Designing a minibinder against a bacteriocin immunity protein

The target is a bacteriocin immunity protein from Ligilactobacillus.

Target sequence: MIKSKKYLAAKANELVAAFAKQAPANPNLEEVIKQAQAELEARQIAPQNIVEQLVLDSYRICRLSHLKVNDEAFQLLKEMEALSRERSILPFFRYDPWT

Starting minibinder sequence: MSKEEFKKIALDIISGMFYIFGPGDQDYLFDFIINHEFPGDEDVKAEARSLLKRAKEAVKNAKSDEEARAAIEKVVNQ

Predicted structure:
């Protein structure tokens, strides 16, 4: 299914905010989450690319710092990765009329 | 990529998936990670998936994180 940019941005905001609450406490992880939220607010990078980078960064930080994620955080990482694969109709519909 | 380099990277990725995330759908995030680690190398990714399958079998009787890591290391280094 093809999704509007407004829908994708809203879903990304929801998932990143939930991940911020469930993620293990770590300064580097908090920083990449904060960066993703700032990028979503700036609306200059596609939401799919923002969450893709956050998932990659989160995995690397957790691996390098030996952080375990709980079941909720793991589910959120899966949902953000799924969102990163969503198609947008940007070339055909330059504007989402509901933005 | 050398065989030794591949084994080191695969061990790190597979051990990380089991240690960091615990039980669950490791296949999903594993594919995401190896697609970014080995872009365009379909033979390498197929070998990494084969290693994950063997690692899952090897860890099913492990009683601790330490036993699980040792079992994974044995599989990867075979």
């Amino acid at each position: 299914m093809i999704k509007s940019k407004k829908y994708l941005a809203a879903k990304a905001n929801e998932l990143v905010a939930a991940f911020a609450k469930q993620a293990p406490a770590n300064p580097n992880l908090e920083e990449v989450i904060k960066q993703a939220q700032a990028e979503l607010e700036a609306r200059q990078i596609a939401p799919q690319n923002i969450v893709e980078q956050l998932v990659l960064d989160s995995y690397r930080i957790c691996r390098l710092s030996h952080l375990k994620v709980n079941d909720e955080a793991f589910q959120l990482l899966k949902e953000m990765e799924a969102l990163s694969r969503e198609r947008s109709i940007l070339p055909f519909f330059r504007y989402d009329p509901w933005t | 990529m050398s065989k030794e380099e591949f084994k080191k990277i695969a061990l790190d990725i597979i051990s990380g998936m089991f240690y960091i995330f615990g039980p669950g759908d490791q296949d999903y995030l594993f594919d995401f990670i190896i697609n970014h680690e080995f872009p365009g190398d379909e033979d390498v990714k197929a070998e990494a998936r084969s290693l994950l399958k063997r690692a899952k079998e090897a860890v099913k009787n492990a009683k601790s994180d330490e036993e699980a890591r040792a079992a994974i290391e044995k599989v990867v280094n075979q």

Every structure and outcome here is a computed prediction, unconfirmed by experiment.

Variant 1. The starting binder receives alanine in place of Ile20, in helix 1, and tryptophan in place of Tyr28, in helix 2. By the model, it is far more likely to bind. The starting design has no reliable placement on the target, whereas Ala20 now forms a backbone-to-backbone hydrogen bond with target Val69, and Trp28 lies against target Phe74, Leu77, Lys78 and Glu81. A small side chain may let the backbones approach, while a broad indole ring can cover both hydrophobic residues and the carbon stems of charged ones. This variant alone cannot divide the credit. It becomes the working design, with both mutations.

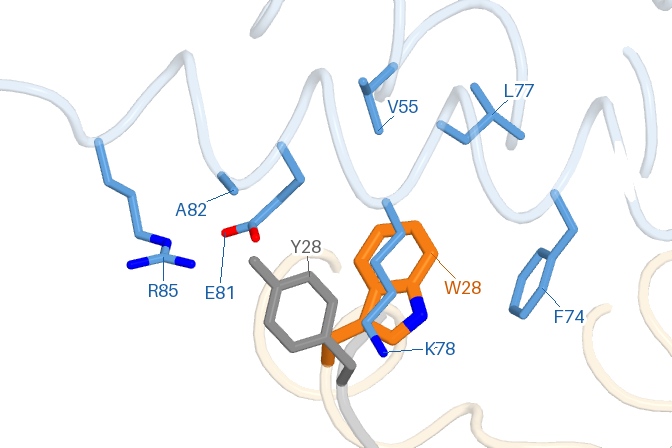
Tryptophan (orange) in place of binder Tyr28 (gray), with target residues in blue, including Phe74, Leu77, Lys78 and Glu81. These views use one predicted model apiece and draw its polar contacts as dashes; a bond that most other predictions lack is treated as absent in the text.

Variant 2. Valine in place of Ile33, in the binder's helix 2, is expected to enhance affinity. Both side chains rest on target Tyr59, so the contact survives the loss of a carbon. The gains appear in helix 1, where binder Met17 now meets Tyr59 and binder Ala20 and Phe21 meet target Cys62. Trimming one helix may allow its neighbor to settle closer to the target. Val33 is carried forward.

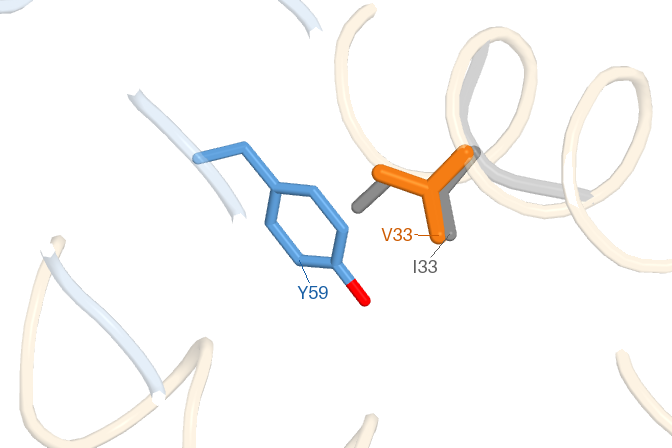
Valine in place of binder Ile33, beside target Tyr59.

Variant 3. With leucine in place of Ile13, in helix 1, the binder is less likely to bind, by the model. Isoleucine leans on target Arg63. Leucine does too, and adds packing and a backbone hydrogen bond with target Tyr59, which binder Leu29 also reaches. However, binder Met17 loses Tyr59 and binder Phe21 loses target Cys62. The differently branched side chain may shift the fit at a cost that outweighs its new contacts. The working design keeps Ile13.

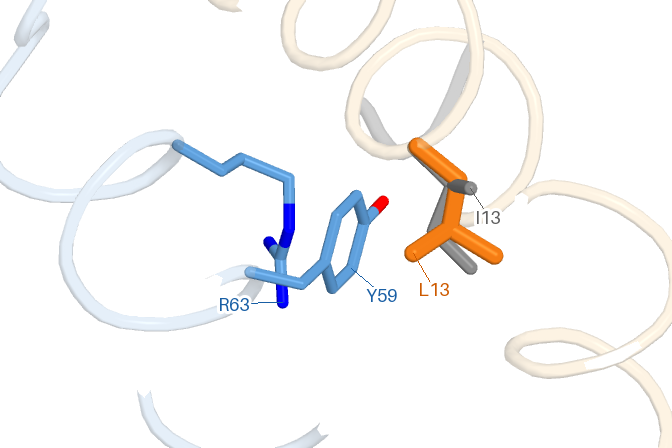
Leucine in place of binder Ile13, with target Tyr59 and Arg63.

Variant 4. Histidine in place of Tyr19, in the binder's helix 1, is expected to reduce affinity. Tyrosine sits against His66 and Lys68 in a target loop. Histidine touches both and adds a hydrogen bond to the backbone of His66. Possibly the larger tyrosine ring covers the loop better, and a new hydrogen bond often gains little when its partners must give up water to form it. Tyr19 stays.

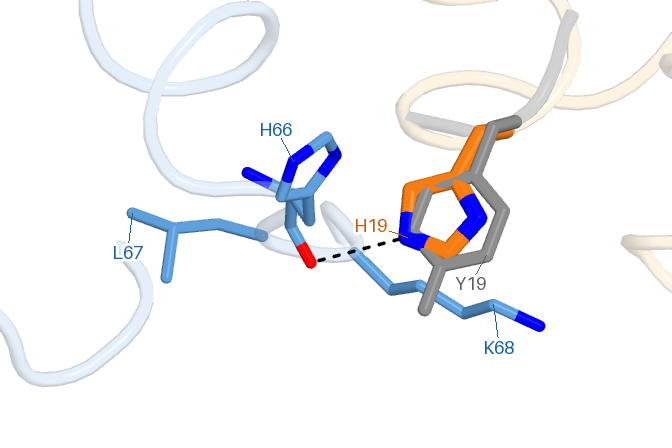
Histidine in place of binder Tyr19, next to target His66, Leu67 and Lys68.

Variant 5. Tyrosine in place of Trp28 restores the starting residue at this helix 2 position, and the model finds the variant far less likely to bind. Tryptophan spans target Phe74, Leu77, Lys78 and Glu81, but with tyrosine the binder can no longer be placed with confidence. Since Ala20 is still present, this isolates the importance of Trp28. The patch seems to need the wider, less polar face of the indole, and the working design retains it.

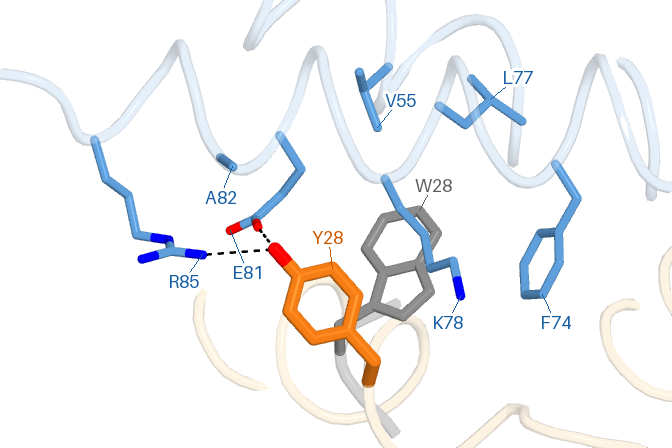
Tyrosine in place of binder Trp28, among target residues including Phe74, Leu77, Lys78 and Glu81.

Variant 6. Putting valine in place of Phe21, in the binder's helix 1, is expected to reduce affinity greatly. Phenylalanine nestles among target Tyr59, Cys62, Val69 and Phe74, a largely hydrophobic group drawn from both helix and loop. With valine, the prediction gives no dependable arrangement of the complex. Valine is also hydrophobic but is probably too short to fill this space. Phe21 remains.

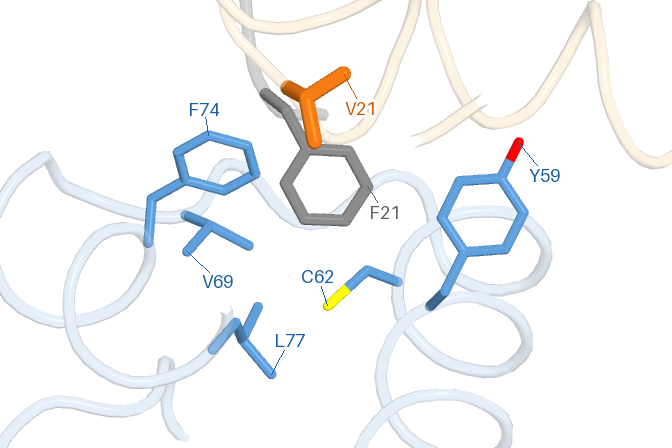
Valine in place of binder Phe21, with target Tyr59, Cys62, Val69, Phe74 and Leu77.

Variant 7. Glutamine in place of Ala68, in the binder's helix 4, makes binding more likely, by the model. Neither residue has a lasting contact with the target. Elsewhere, binder Leu29 comes against target Tyr59, while binder Phe21 parts from target Cys62. The effect may be indirect, as these contacts do not clearly explain it. Gln68 joins the working design.

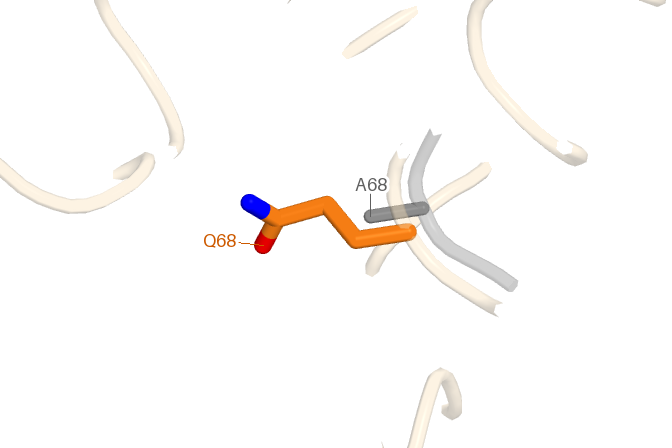
Glutamine in place of binder Ala68, with no target residue near enough to be drawn.

Variant 8. Methionine in place of Phe32, in the binder's helix 2, leaves predicted affinity about the same. Either side chain lies across target Glu52, Val55, Leu56 and Glu81. Binder Phe21 picks up target Leu77, while the salt bridge from binder Glu37 to target Arg60 disappears. A long, flexible, nonpolar chain apparently covers this surface as well as a ring does, suggesting that reach matters more here than aromaticity. The working design keeps Phe32.

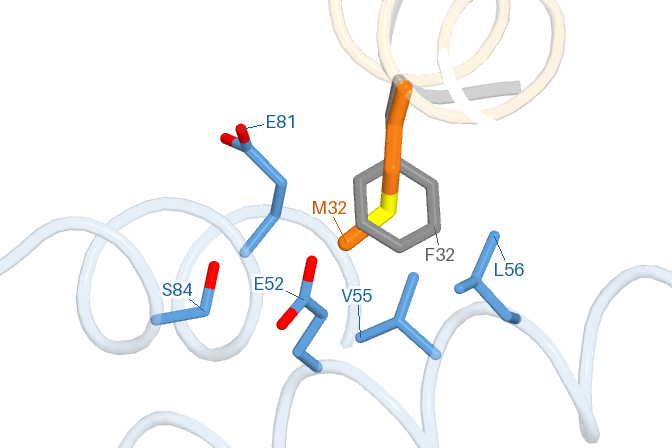
Methionine in place of binder Phe32, with target Glu52, Val55, Leu56, Glu81 and Ser84.

Variant 9. The binder takes glutamine in place of Met17, in helix 1, together with leucine in place of Phe32, in helix 2. The pair is expected to reduce affinity sharply. Glutamine touches target Tyr59 as methionine does, though with a more polar side chain. Leucine holds target Glu52, Val55 and Leu56 but falls short of Glu81, and binder His36 loses its hydrogen bond and packing with Glu52. Shorter reach at position 32, added polarity at position 17, or both could be responsible. Neither mutation is kept.

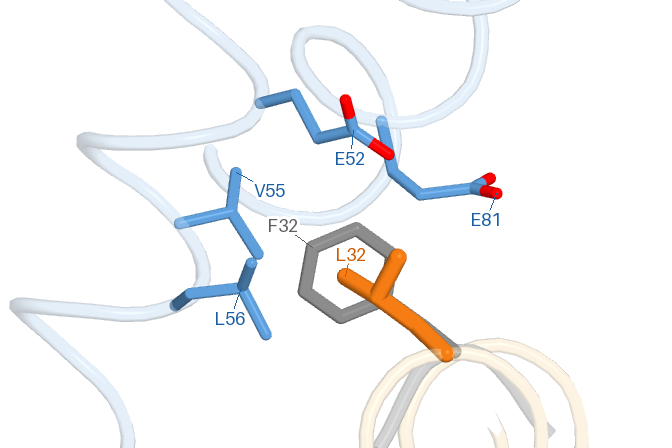
Leucine in place of binder Phe32, with target Glu52, Val55, Leu56 and Glu81.

Variant 10. With leucine in place of Gln26 and arginine in place of Phe32, both in helix 2, the binder is about as likely to bind as the working design, by the model. Leu26 rests on target Phe74, which glutamine only grazes. Arg32 gives up target Val55 but still lies along Glu52, Leu56 and Glu81, forming salt bridges with both glutamates and a hydrogen bond with target Ser84. Binder Phe21 also gains target Leu77. Against this, Arg32 brings its positive charge near target Arg85, binder His36 lets go of Glu52, and binder Glu37 loses its salt bridge to target Arg60. Gains and losses may cancel, though the separate effects of the mutations are unknown. The working design is unchanged.

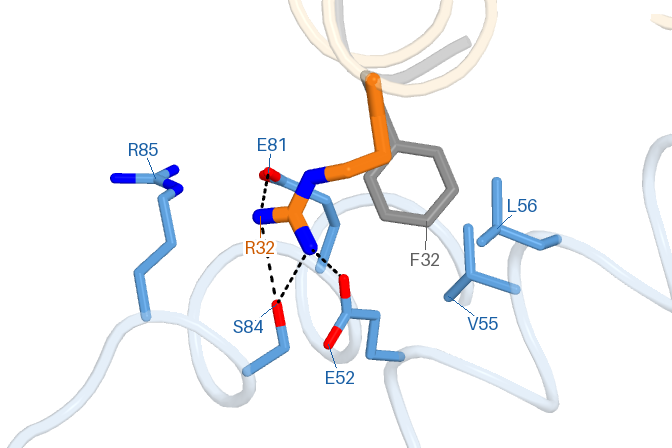
Arginine in place of binder Phe32, among target residues including Glu52, Glu81, Ser84 and Arg85.

Variant 11. Isoleucine in place of Phe21, in the binder's helix 1, and aspartate in place of Leu29, in helix 2, are together expected to reduce affinity. Isoleucine retains the contacts with target Tyr59, Val69 and Phe74. Aspartate loses leucine's contact with Tyr59 and finds no steady partner. Binder Met17 and Glu37 gain target Arg63, and binder Tyr19 gains target Leu67, but binder Trp28 slips off target Leu77 and Glu81, and binder His36 no longer packs against target Glu52. The pattern suggests that helix 2 sits less snugly, which either mutation could cause. Both are set aside.

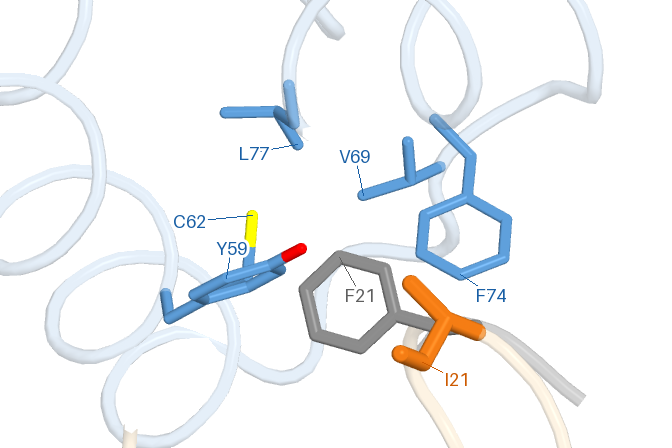
Isoleucine in place of binder Phe21, with target Tyr59, Cys62, Val69, Phe74 and Leu77.

Variant 12. Arginine in place of the binder's Phe21 makes binding far less likely, by the model. Arginine forms a hydrogen bond to the backbone of target Val69 and a salt bridge with target Asp71. It still touches target Phe74, but phenylalanine's packing against Tyr59 and Val69 is gone. Elsewhere, binder Asp12 gains target Arg63 and binder Ile13 gains a backbone hydrogen bond with Tyr59, while binder Glu37 loses target Arg60. The new polar bonds seem a poor exchange for filling a hydrophobic site. Phe21 is retained.

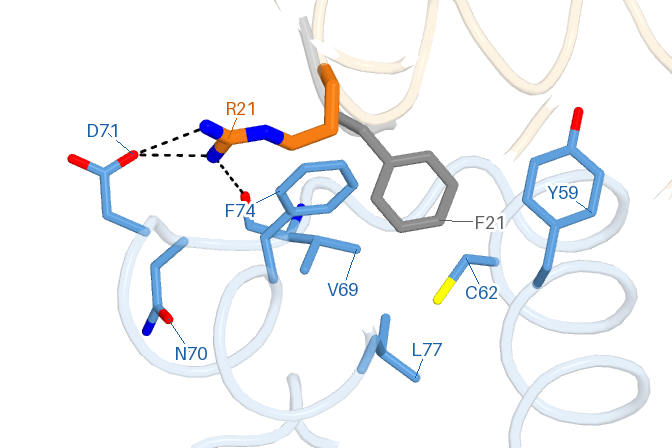
Arginine in place of binder Phe21, among target residues including Tyr59, Val69, Asp71 and Phe74.

Variant 13. Histidine in place of the binder's Phe32 is expected to reduce affinity by a large margin. Histidine touches and hydrogen bonds with target Glu52 and Glu81, but abandons the hydrophobic Val55 and Leu56. Binder His36 also loses Glu52 and Leu56, although binder Phe21 gains target Leu77. Phenylalanine, methionine and arginine at position 32 all reach both Leu56 and Glu81, whereas leucine and histidine each miss one. That span may be what matters, with the caution that arginine and leucine each come with a second mutation. Phe32 stays.

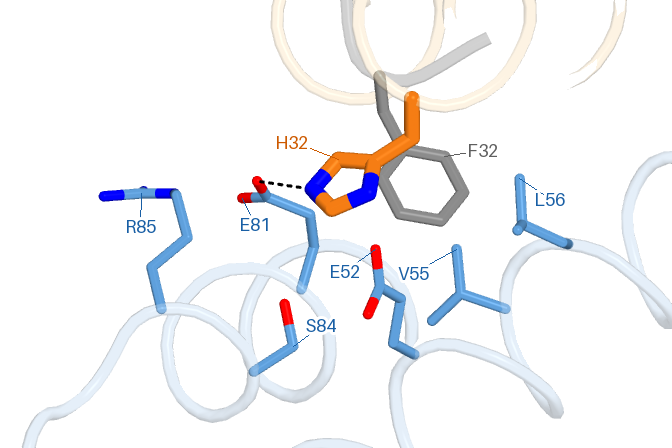
Histidine in place of binder Phe32, among target residues including Glu52, Val55, Leu56 and Glu81.

Variant 14. Isoleucine in place of Ala20 returns this helix 1 position to its starting residue, and the binder is far less likely to bind, by the model. The backbone hydrogen bond with target Val69 persists. The larger side chain adds packing against target Cys62, Arg63 and Val69, and binder Phe21 gains target Leu77, so the contacts alone do not account for the drop. One inference is that the extra bulk crowds a spot where the chains approach closely. The reversal shows that Ala20 matters in its own right, and it is kept.

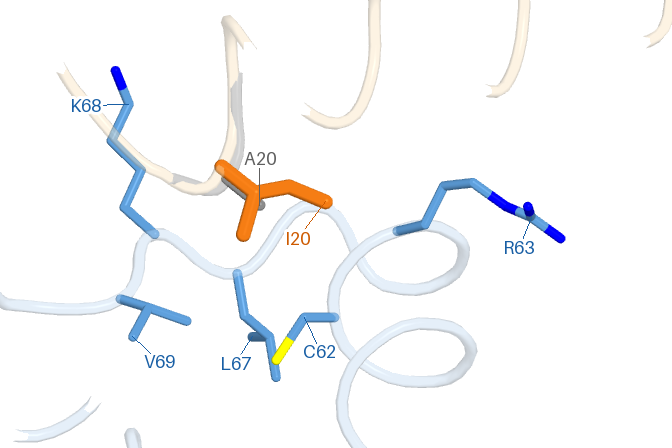
Isoleucine in place of binder Ala20, with target Cys62, Arg63, Leu67, Lys68 and Val69.

Variant 15. With tyrosine in place of the binder's Ala20, a large reduction in affinity is expected. The backbone bond to target Val69 again survives, while tyrosine lies against target Arg63 and His66 and hydrogen bonds with the latter. Binder Phe21 regains target Cys62, but binder Tyr19 loses His66 and binder Asp65 loses its salt bridge with target Lys68. The ring may displace its neighbors from the target loop. Branched and aromatic replacements both fare poorly, which points to a size limit, and Ala20 remains.

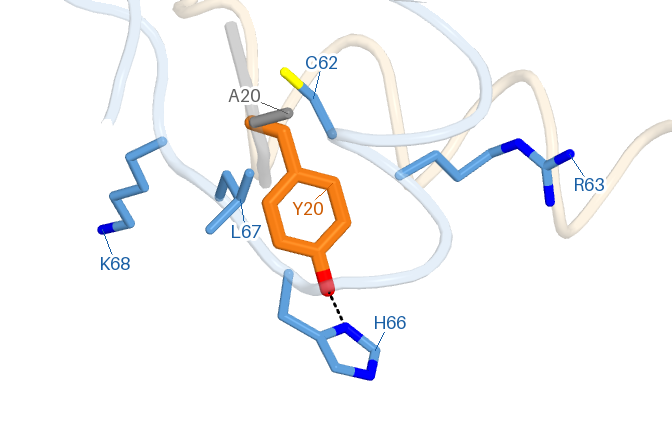
Tyrosine in place of binder Ala20, with target Cys62, Arg63, His66, Leu67 and Lys68.

Variant 16. Threonine in place of Gln26, early in the binder's helix 2, is expected to enhance affinity. Both residues merely brush target Phe74. Binder Phe21 gains target Leu77, and binder Met17 leaves target Tyr59. The Leu77 contact also appears in variants that fare much worse, so it is not a sufficient explanation. Threonine may subtly alter how the start of the helix sits. Thr26 is carried forward.

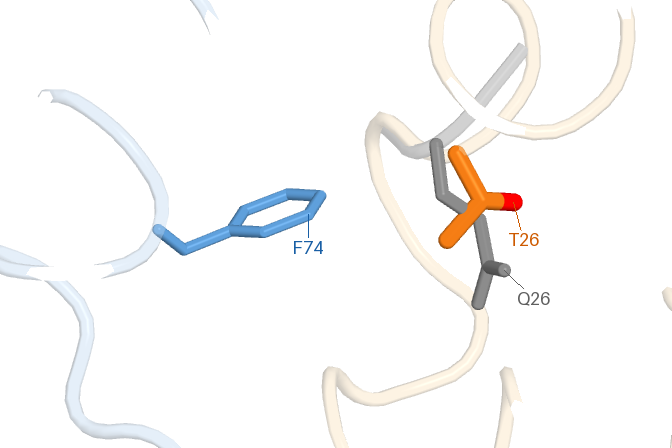
Threonine in place of binder Gln26, near target Phe74.

The best design overall is variant 16, which differs from the start by Ala20, Thr26, Trp28, Val33 and Gln68. By the model, it is far more likely to bind than the starting design, and its interface is predicted with confidence.

Final sequence: MSKEEFKKIALDIISGMFYAFGPGDTDWLFDFVINHEFPGDEDVKAEARSLLKRAKEAVKNAKSDEEQRAAIEKVVNQ

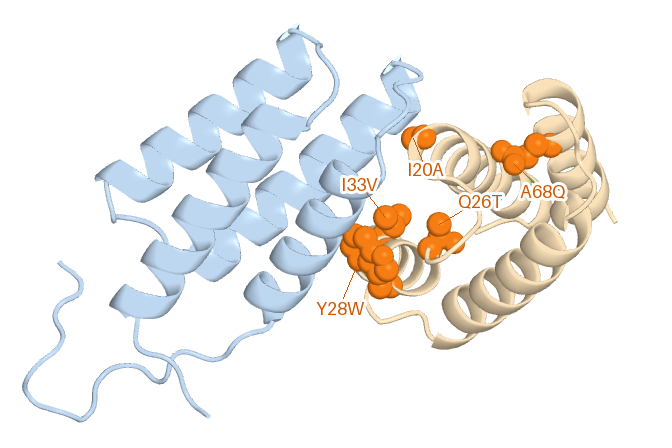
The whole final complex, with the target in pale blue, the binder in pale orange and the side chains that differ from the start as orange spheres.

For this target, the predictions favor large aromatic side chains at binder positions 21 and 28, with a very small one at position 20. Trp28 covers target Phe74, Leu77, Lys78 and Glu81, Phe21 fills the space among target Tyr59, Val69, Phe74 and Leu77, and Ala20 fits against target Cys62 while its backbone bonds to Val69. Position 32 appears to need a side chain that spans target Leu56 and Glu81, with phenylalanine and methionine serving about equally. Tyrosine is preferred to histidine at 19, against the target loop, and isoleucine to leucine at 13. Valine is preferred to isoleucine at 33, where it shares target Tyr59 with binder Leu29.

Around this core, the modelled complex pairs binder Asp12, Asp25, Glu37 and Asp65 with target Arg63, Lys78, Arg60 and Lys68, respectively, and binder His36 hydrogen bonds with target Glu52, although no variant tests these binder residues directly. Binder Thr26 and Gln68 are favored for reasons the contacts leave unclear. The predictions argue against adding bulk at position 20, shrinking the side chains at 21 and 28, and giving up hydrophobic coverage for polar bonds, as arginine does at 21 and histidine at 32.